Side-chain changes in a minibinder directed at a bacterial phosphoesterase

Target, a phosphoesterase from a Deltaproteobacteria bacterium (possibly a single domain of it): MRIGVFSDTHDNLAMIEKGLRVFEKEAIDAVLHLGDFVAPFALRRILGGLKVPLYGVFGNNDGERILLKGIMGDRLRDGPFVVQFGDYRVLLLHELDEALKEVLSSSTLRAVFFGHTHQVFLEKRNGVLFFNPGECCGYLTGKGTIGICDLEKLEAFVIEL

Starting design, a 63-residue minibinder: RKHYKLEEALDKFKGEYPDVSVRMIKGNKVSVRMKKSSLKALIPIHKALMKVDPNIEFEIEII

Co-folded model of the target and the binder:
């Protein structure tokens, strides 16, 4: 089970397109978006470029919540959002702090995916993977990134766009 | 035993977190059912359960 992971796309259609081409080449089974889509037109571009399911959570800059929810239905929610991939359960959150990470490391979850900080983060703790793919948009760091996660091997890495 | 002590620890939070349901499944595994707005309630609950059994493992369900 290979999962494409990106976050904080912030309407950057050029970086979205680059990310979608990478996901196409990486034989992705599903894609996660950890929030801050921002506009419905950007979400529609993402969906139009995917042949696999998209799951997501709202971010702090997602103002058009009704329209975004209307596009994705039950696959977009306020976090926390637990998604099942085969025998694996993963948790989607936009924002994760250290106290909550400590608690979630004592869970049966396979992985916890998050965004918000625009910084890449990757840690295994008690067999649980914690992964932030960084910002797809590149506006804050100067580096647009996306992630690939193998849930069976419990490995993840980022790709700079 | 551990089951009784775990239930006793949880009773202290019953009034504070009415939207969180915690139930022993087996051994050190505990099922937690909660609304999305109650996720942070896991922090004090986890601390309390860790005092009884440091090997507690949560199975989380968002309702």
């Amino acid at each position: 089970m290979r999962i494409g992971v990106f976050s904080d796309t912030h309407d950057n259609l050029a970086m979205i397109e680059k990310g979608l081409r990478v996901f196409e080449k990486e034989a992705i089974d599903a894609v996660l978006h950890l929030g801050d889509f921002v506009a419905p037109f950007a979400l529609r571009r993402i969906l139009g470029g995917l042949k696999v399911p998209l799951y997501g959570v709202f971010g702090n800059n997602d103002g058009e919540r009704i329209l975004l929810k209307g596009i994705m239905g039950d696959r977009l929610r306020d976090g926390p959002f637990v998604v099942q991939f085969g025998d694996y359960r993963v948790l989607l959150l936009h924002e994760l702090d250290e106290a909550l990470k400590e608690v979630l490391s004592s869970s049966t979850l396979r992985a916890v995916f998050f965004g918000h900080t625009h910084q890449v983060f990757l840690e295994k703790r008690n067999g649980v993977l914690f992964f932030n793919p960084g910002e797809c948009c590149g506006y804050l760091t100067g580096k647009g990134t996306i992630g690939i996660c193998d849930l069976e091997k419990l490995e993840a890495f980022v790709i700079e766009l | 035993r551990k089951h009784y002590k775990l239930e006793e620890a949880l009773d202290k939070f019953k009034g504070e977190y009415p939207d969180v349901s915690v139930r022993m499944i087996k051994g050190n595994k505990v099922s937690v059912r909660m609304k999305k707005s109650s996720l942070k309630a896991l922090i004090p609950i986890h601390k309390a359960l860790m005092k009884v059994d440091p090997n507690i493992e949560f199975e989380i369900e968002i309702i």

The site comprised a target helix (Ala99 to Ser106), loop residues including Asp78, Pro80, Asp97, Ser107 and Thr108, and strand residues such as Arg89 and Leu93. The binder faced it mainly with its second helix and third strand, and the starting design served as the first lead. Residues numbered 63 or below in this account are the binder's, and all higher numbers are the target's. Every structure and outcome was computed, and binding was never measured.

1. L42I + I56D + E59Q gave a much poorer predicted binder, with no reliable placement on the target. In the lead, Leu42 rested against Val103, while Ile56 grazed Ser106 and Glu59 grazed Arg89 and Thr108. Branching near the helix backbone or a new charge in the loop may have been disruptive, but the changes could not be separated.

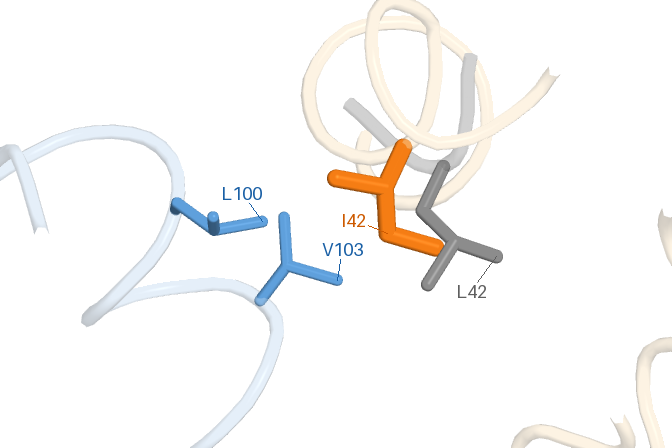
L42I overlaid on the earlier pose near Leu100 and Val103, with the old side chain in gray, the new in orange and target residues in blue. In every panel, a dashed line is a polar contact in that particular model; the discussion ignores those that don't recur across predictions.

2. K40H + L42I + I43L ranked far worse, and its binding mode was uncertain. Lys40 had formed a salt bridge with Asp97, which a shorter, mostly neutral histidine would be unlikely to keep. The other changes reshaped the nonpolar surface meeting Ala99 and Val103, so they may also have contributed.

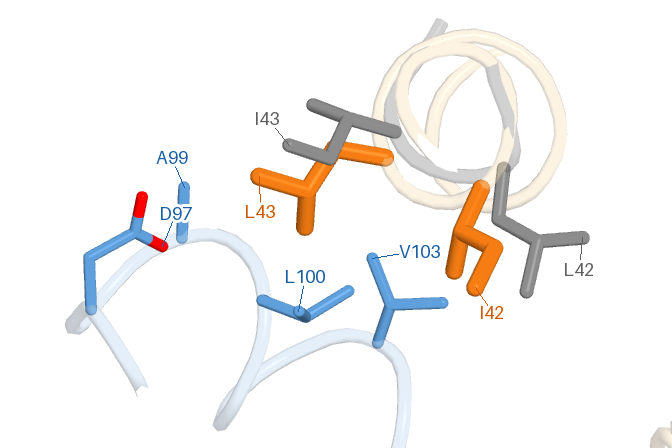
I43L and L42I overlaid on the earlier pose, with target Asp97, Ala99, Leu100 and Val103.

3. H46E alone brought a large predicted loss and left no dependable model of the complex. The helix residue His46 had lain against Val103 and hydrogen-bonded to Ser106. Glutamate probably suited this place poorly because it set a negative charge beside a nonpolar side chain and near the target's Glu102.

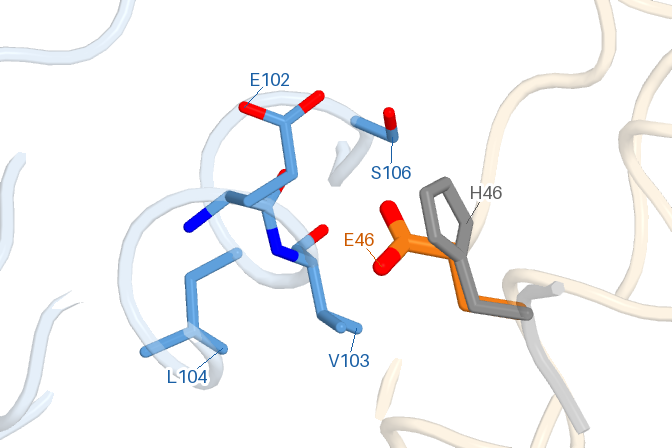
H46E overlaid on the earlier pose, with target Glu102, Val103, Leu104 and Ser106.

4. K36Y + L39S + I56V was expected to be a far weaker binder and could not be positioned with confidence. Lys36 had paired with Asp78, and Leu39 had nestled among Pro80, Leu93 and Leu100. A small, polar serine would leave that hydrophobic patch poorly covered, a plausible cause that this variant did not isolate.

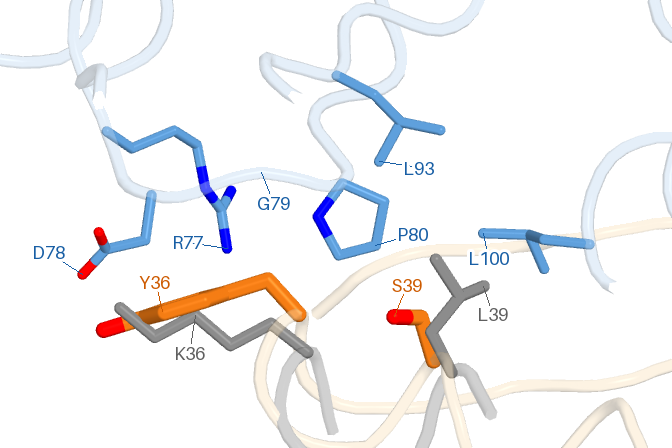
K36Y and L39S, with target residues including Asp78, Pro80, Leu93 and Leu100.

5. K36R ranked about level with the current lead and was not kept. In this binder loop, arginine still touched Asp78 and Pro80 and also reached Gly79, but it lacked the lysine's salt bridge. That charge pair therefore seemed to contribute little.

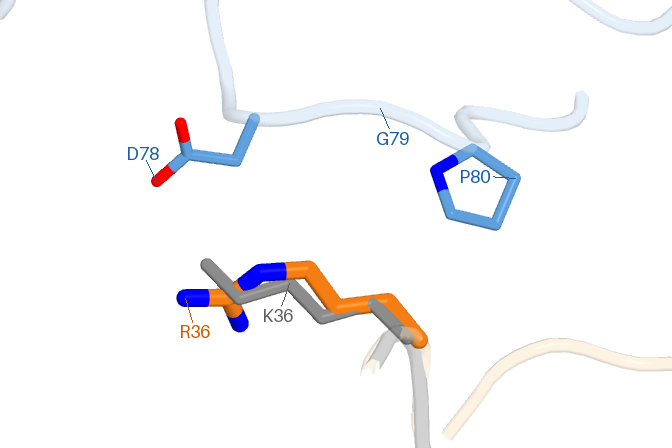
K36R beside target Asp78, Gly79 and Pro80.

6. K40R produced a predicted gain and became the current lead. Arginine preserved the salt bridge from the binder helix to Asp97 and added contact with Leu100. Nearby, Ile43 now reached Leu100 and His46 reached Glu102. The longer side chain, with its broad guanidinium group, apparently held the acid while seating the two helices more snugly.

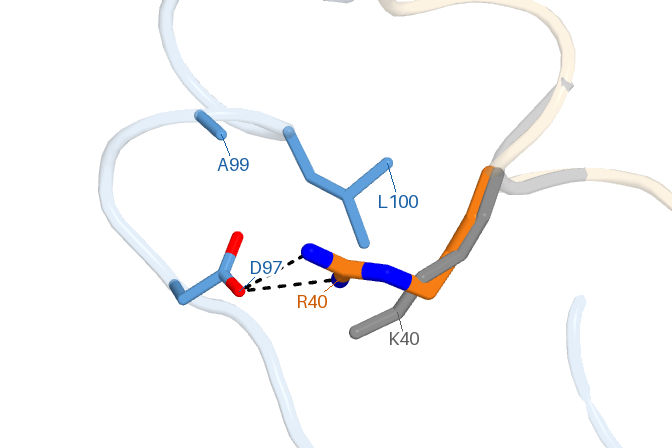
K40R with target Asp97, Ala99 and Leu100.

7. K36H + I56Y + I60Y ranked far worse. The binder shifted, and Tyr60 took up the contacts with Val103, Ser106, Ser107 and Thr108 that had belonged to Phe58, suggesting that the strand had slipped by two residues. His36 moved to Val82, and Tyr56 made no lasting contact. Although Leu39 gained Leu91 and Leu42 gained Leu104, Arg40 lost its bridge to Asp97, and both Leu39 and Arg40 left Leu100.

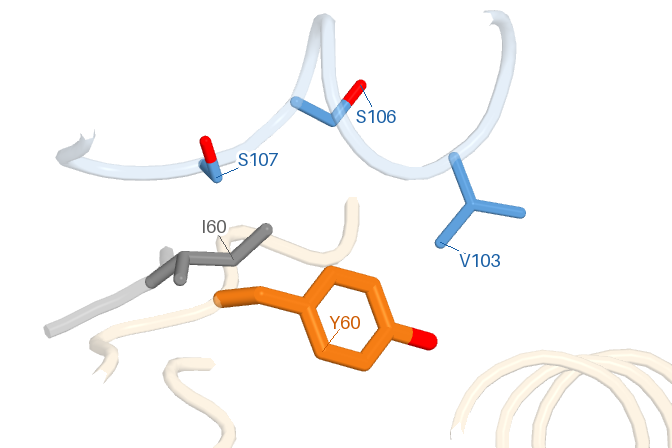
I60Y with target Val103, Ser106 and Ser107, the old binder overlaid on the new pose.

8. R40Y + I43A + I60E was a much poorer predicted binder, without a trustworthy docked structure. It removed the charge facing Asp97, trimmed the side chain covering Ala99, Leu100 and Val103, and put an acid at the strand position whose backbone had bonded to Arg89. Any of these could have been costly.

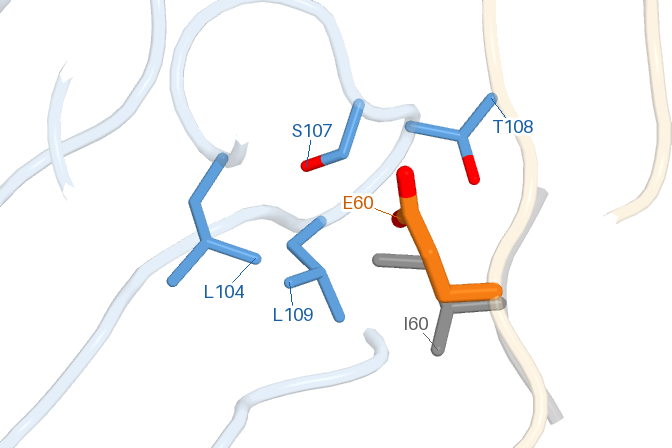
I60E overlaid on the earlier pose, with target Leu104, Ser107, Thr108 and Leu109.

9. L39F left the ranking essentially unchanged and was not adopted. The ring kept the leucine's contacts with Pro80, Leu93 and Leu100 and extended to Leu91, while Phe58 lost touch with Val103. The patch appeared able to accommodate a larger hydrophobic residue without any net benefit.

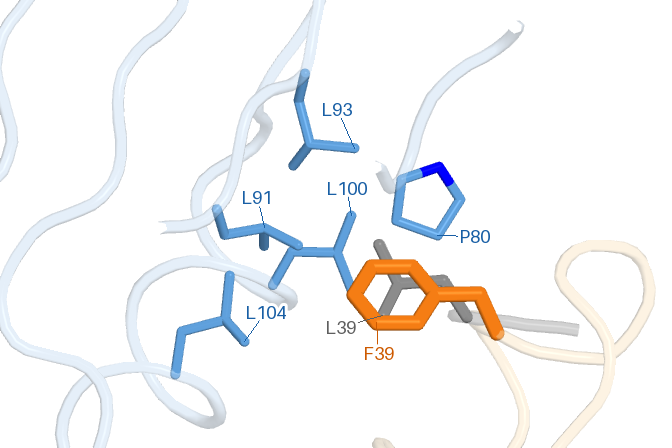
L39F among target Pro80, Leu91, Leu93, Leu100 and Leu104.

10. K36R + R40E + I60N led to a large predicted loss, and no convincing complex emerged. Since K36R had been harmless on the earlier lead, the other changes were the likelier causes. Glu40 would be expected to repel Asp97, and Asn60 replaced a hydrophobic strand residue with a polar one.

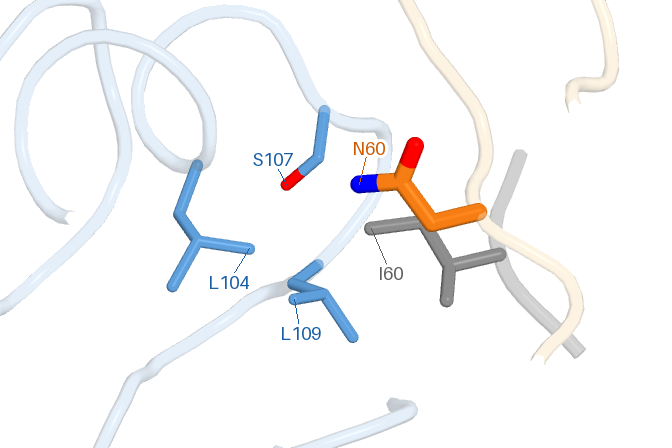
I60N overlaid on the earlier pose, with target Leu104, Ser107 and Leu109.

11. I56Q ranked worse. Glutamine only brushed Ser106, as isoleucine had, so its own contacts did not explain the result. Elsewhere, Arg40 lost Leu100, His46 lost Glu102, and Phe58 lost a backbone hydrogen bond to Thr108. The loop isoleucine may have helped hold the binder's helix and strand in position.

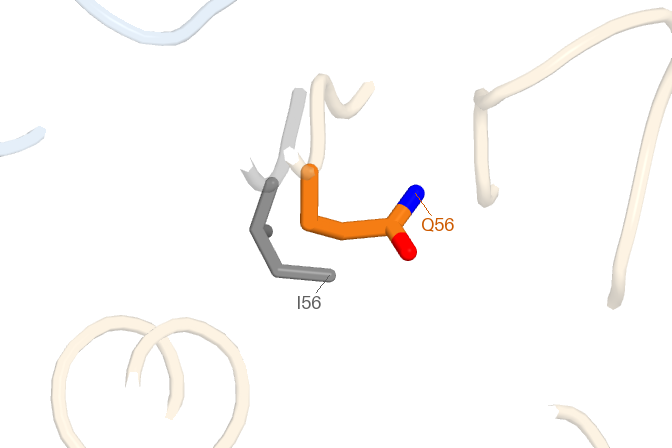
I56Q, with no target residue near enough to be drawn.

12. R40F was expected to be a much weaker binder. Phenylalanine maintained contact with Leu100 but could not form the salt bridge to Asp97, and His46 parted from Glu102. Given that lysine and arginine had both served here, the positive charge appeared to matter more than nonpolar contact.

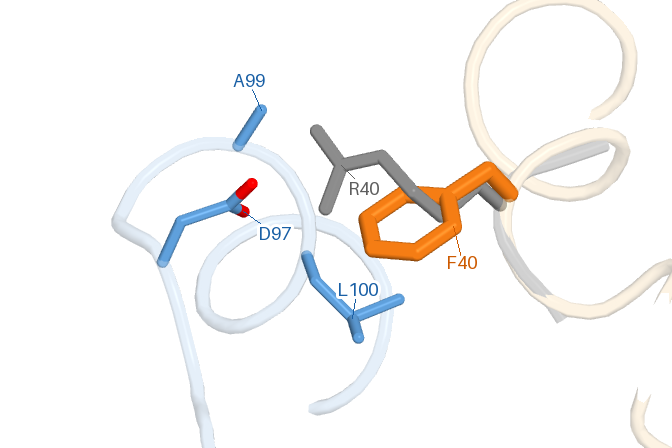
R40F with target Asp97, Ala99 and Leu100.

13. F58N gave a poorer predicted binder. Asparagine retained the strand's backbone hydrogen bonds to Ser106 and Thr108 and still touched Ser107. However, the ring's packing against Val103 and Ser106 disappeared, as did the contact between His46 and Glu102. A small polar side chain probably filled the space beside the target helix less well than a hydrophobic one.

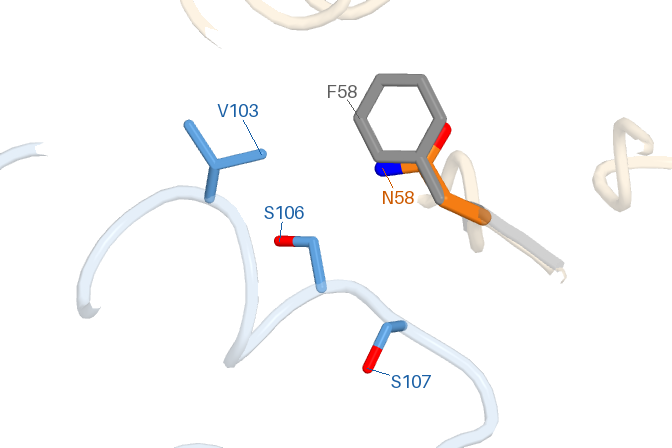
F58N with target Val103, Ser106 and Ser107.

14. E59D made no appreciable difference to the ranking, and the current lead stood. Where glutamate had only skimmed Arg89 and Thr108, the shorter aspartate formed a salt bridge with the former and a hydrogen bond with the latter. Such polar interactions may barely repay the cost of displacing water.

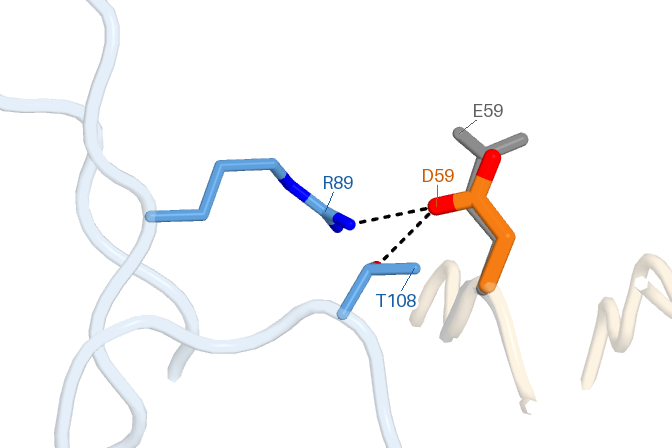
E59D with target Arg89 and Thr108.

15. K36A also ranked about the same as the current lead and was not carried forward. Alanine kept contact with Pro80 while giving up Asp78 entirely. Together with the arginine variant, this indicated that the loop's salt bridge was dispensable in the model.

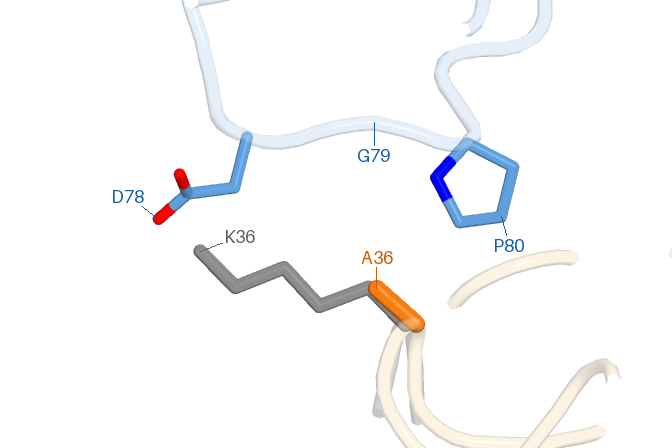
K36A beside target Asp78, Gly79 and Pro80.

16. R40S + L42F + E57F resulted in a large predicted loss, with the binder's placement unresolved. Serine could not replace the arginine's charge opposite Asp97, which may have been enough to explain the outcome. The effects of the bulky rings at positions that had touched Val103 and Thr108 remained unknown.

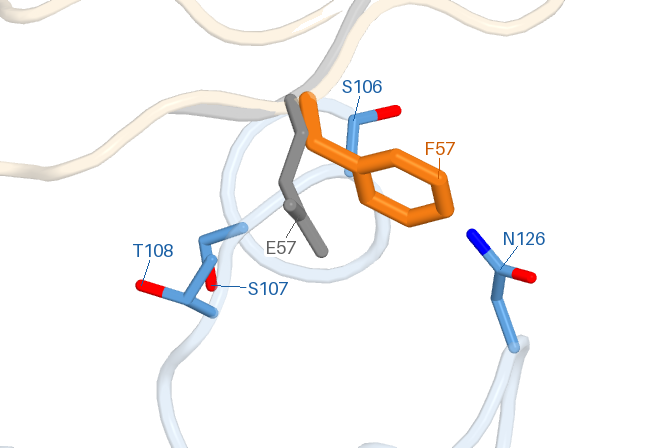
E57F with target Ser106, Ser107, Thr108 and Asn126.

17. I60D ranked far worse and yielded no credible binding mode. Ile60 had hydrogen-bonded to Arg89 through its backbone, which aspartate could in principle also do, so that contact did not account for the loss. Isoleucine favors strands and tolerates burial, whereas aspartate does neither well, and the change may have unsettled the strand.

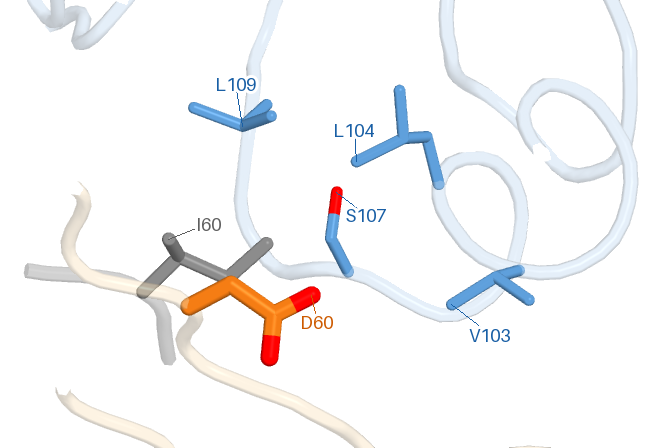
I60D overlaid on the earlier pose, with target Val103, Leu104, Ser107 and Leu109.

18. L39M + L42M + I43L was expected to be a weaker binder. Met39 exchanged Leu93 for Leu91, while Met42 and Leu43 kept their predecessors' partners. Arg40 lost Leu100, and Phe58 lost Val103. Because all the replacements were hydrophobic, the decline suggested that shape or flexibility also mattered along this helix, though no single change could be blamed.

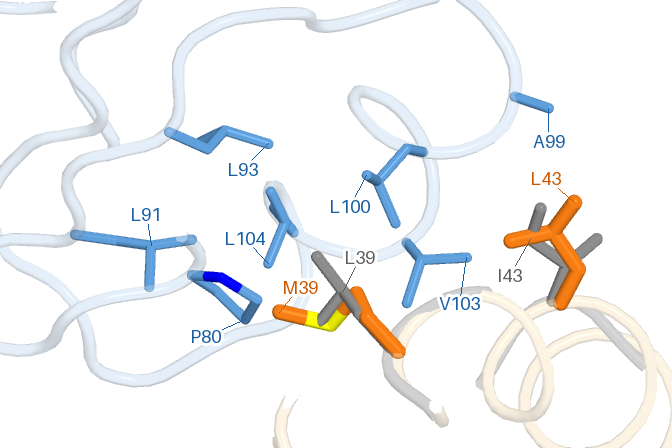
L39M and I43L, with target residues including Pro80, Leu91, Leu93, Leu100 and Val103.

19. R1S + F58L + E59D was a better predicted binder and became the current lead. Neither arginine nor serine at position 1 made lasting target contact. Leu58 kept the backbone pairing with Ser106 and Thr108 and the contact with Ser107, but lost the packing against Val103 and Ser106 and a further hydrogen bond to Thr108. Asp59 again engaged Arg89 and Thr108. Since E59D alone had been neutral, the gain presumably depended on another change or on the combination. Unlike asparagine, leucine kept position 58 hydrophobic, but the contacts did not clearly explain the improvement.

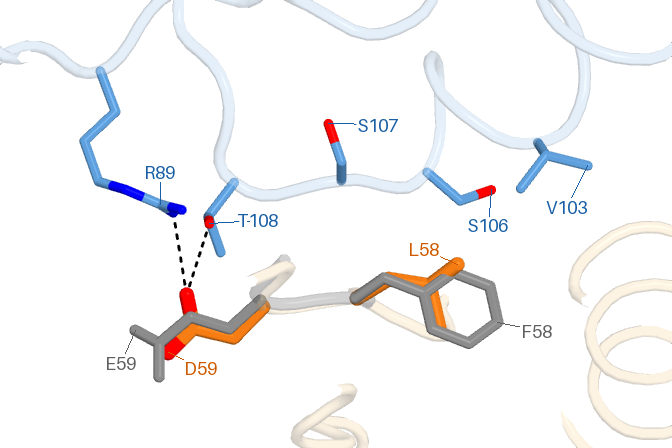
F58L and E59D with target Arg89, Val103, Ser106, Ser107 and Thr108.

The best design overall carried R1S + K40R + F58L + E59D. It ranked far better than the starting design, and its interface was predicted with confidence.

Final sequence: SKHYKLEEALDKFKGEYPDVSVRMIKGNKVSVRMKKSSLRALIPIHKALMKVDPNIELDIEII

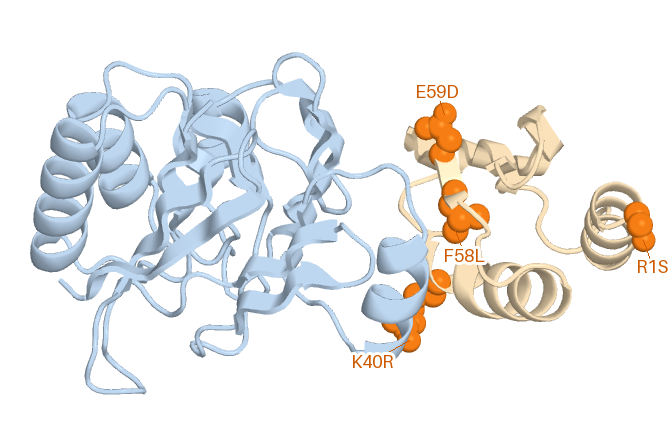
The final complex, with the target in pale blue, the binder in pale orange and side chains that differ from the start as orange spheres.

On the binder helix, the predictions favored a long, positively charged side chain at position 40 to meet Asp97, with arginine ahead of lysine. They favored hydrophobic residues at 39, 42 and 43 over Pro80, Leu100 and Val103, with leucine or phenylalanine at 39 and no tested improvement on Leu42 and Ile43. Histidine suited position 46, beside Val103 and Ser106.

On the strand, the predictions favored backbone pairing with Ser106 and Thr108, a hydrophobic residue at 58 and isoleucine at 60, together with isoleucine in the preceding loop at 56. Either acid served at 59 near Arg89, and position 36 accepted lysine, arginine or alanine. The changes to avoid were loss of the positive charge at 40, an acid at 46 or 60, and polar replacements at 56 or 58. Additional contacts did not in themselves bring a predicted gain.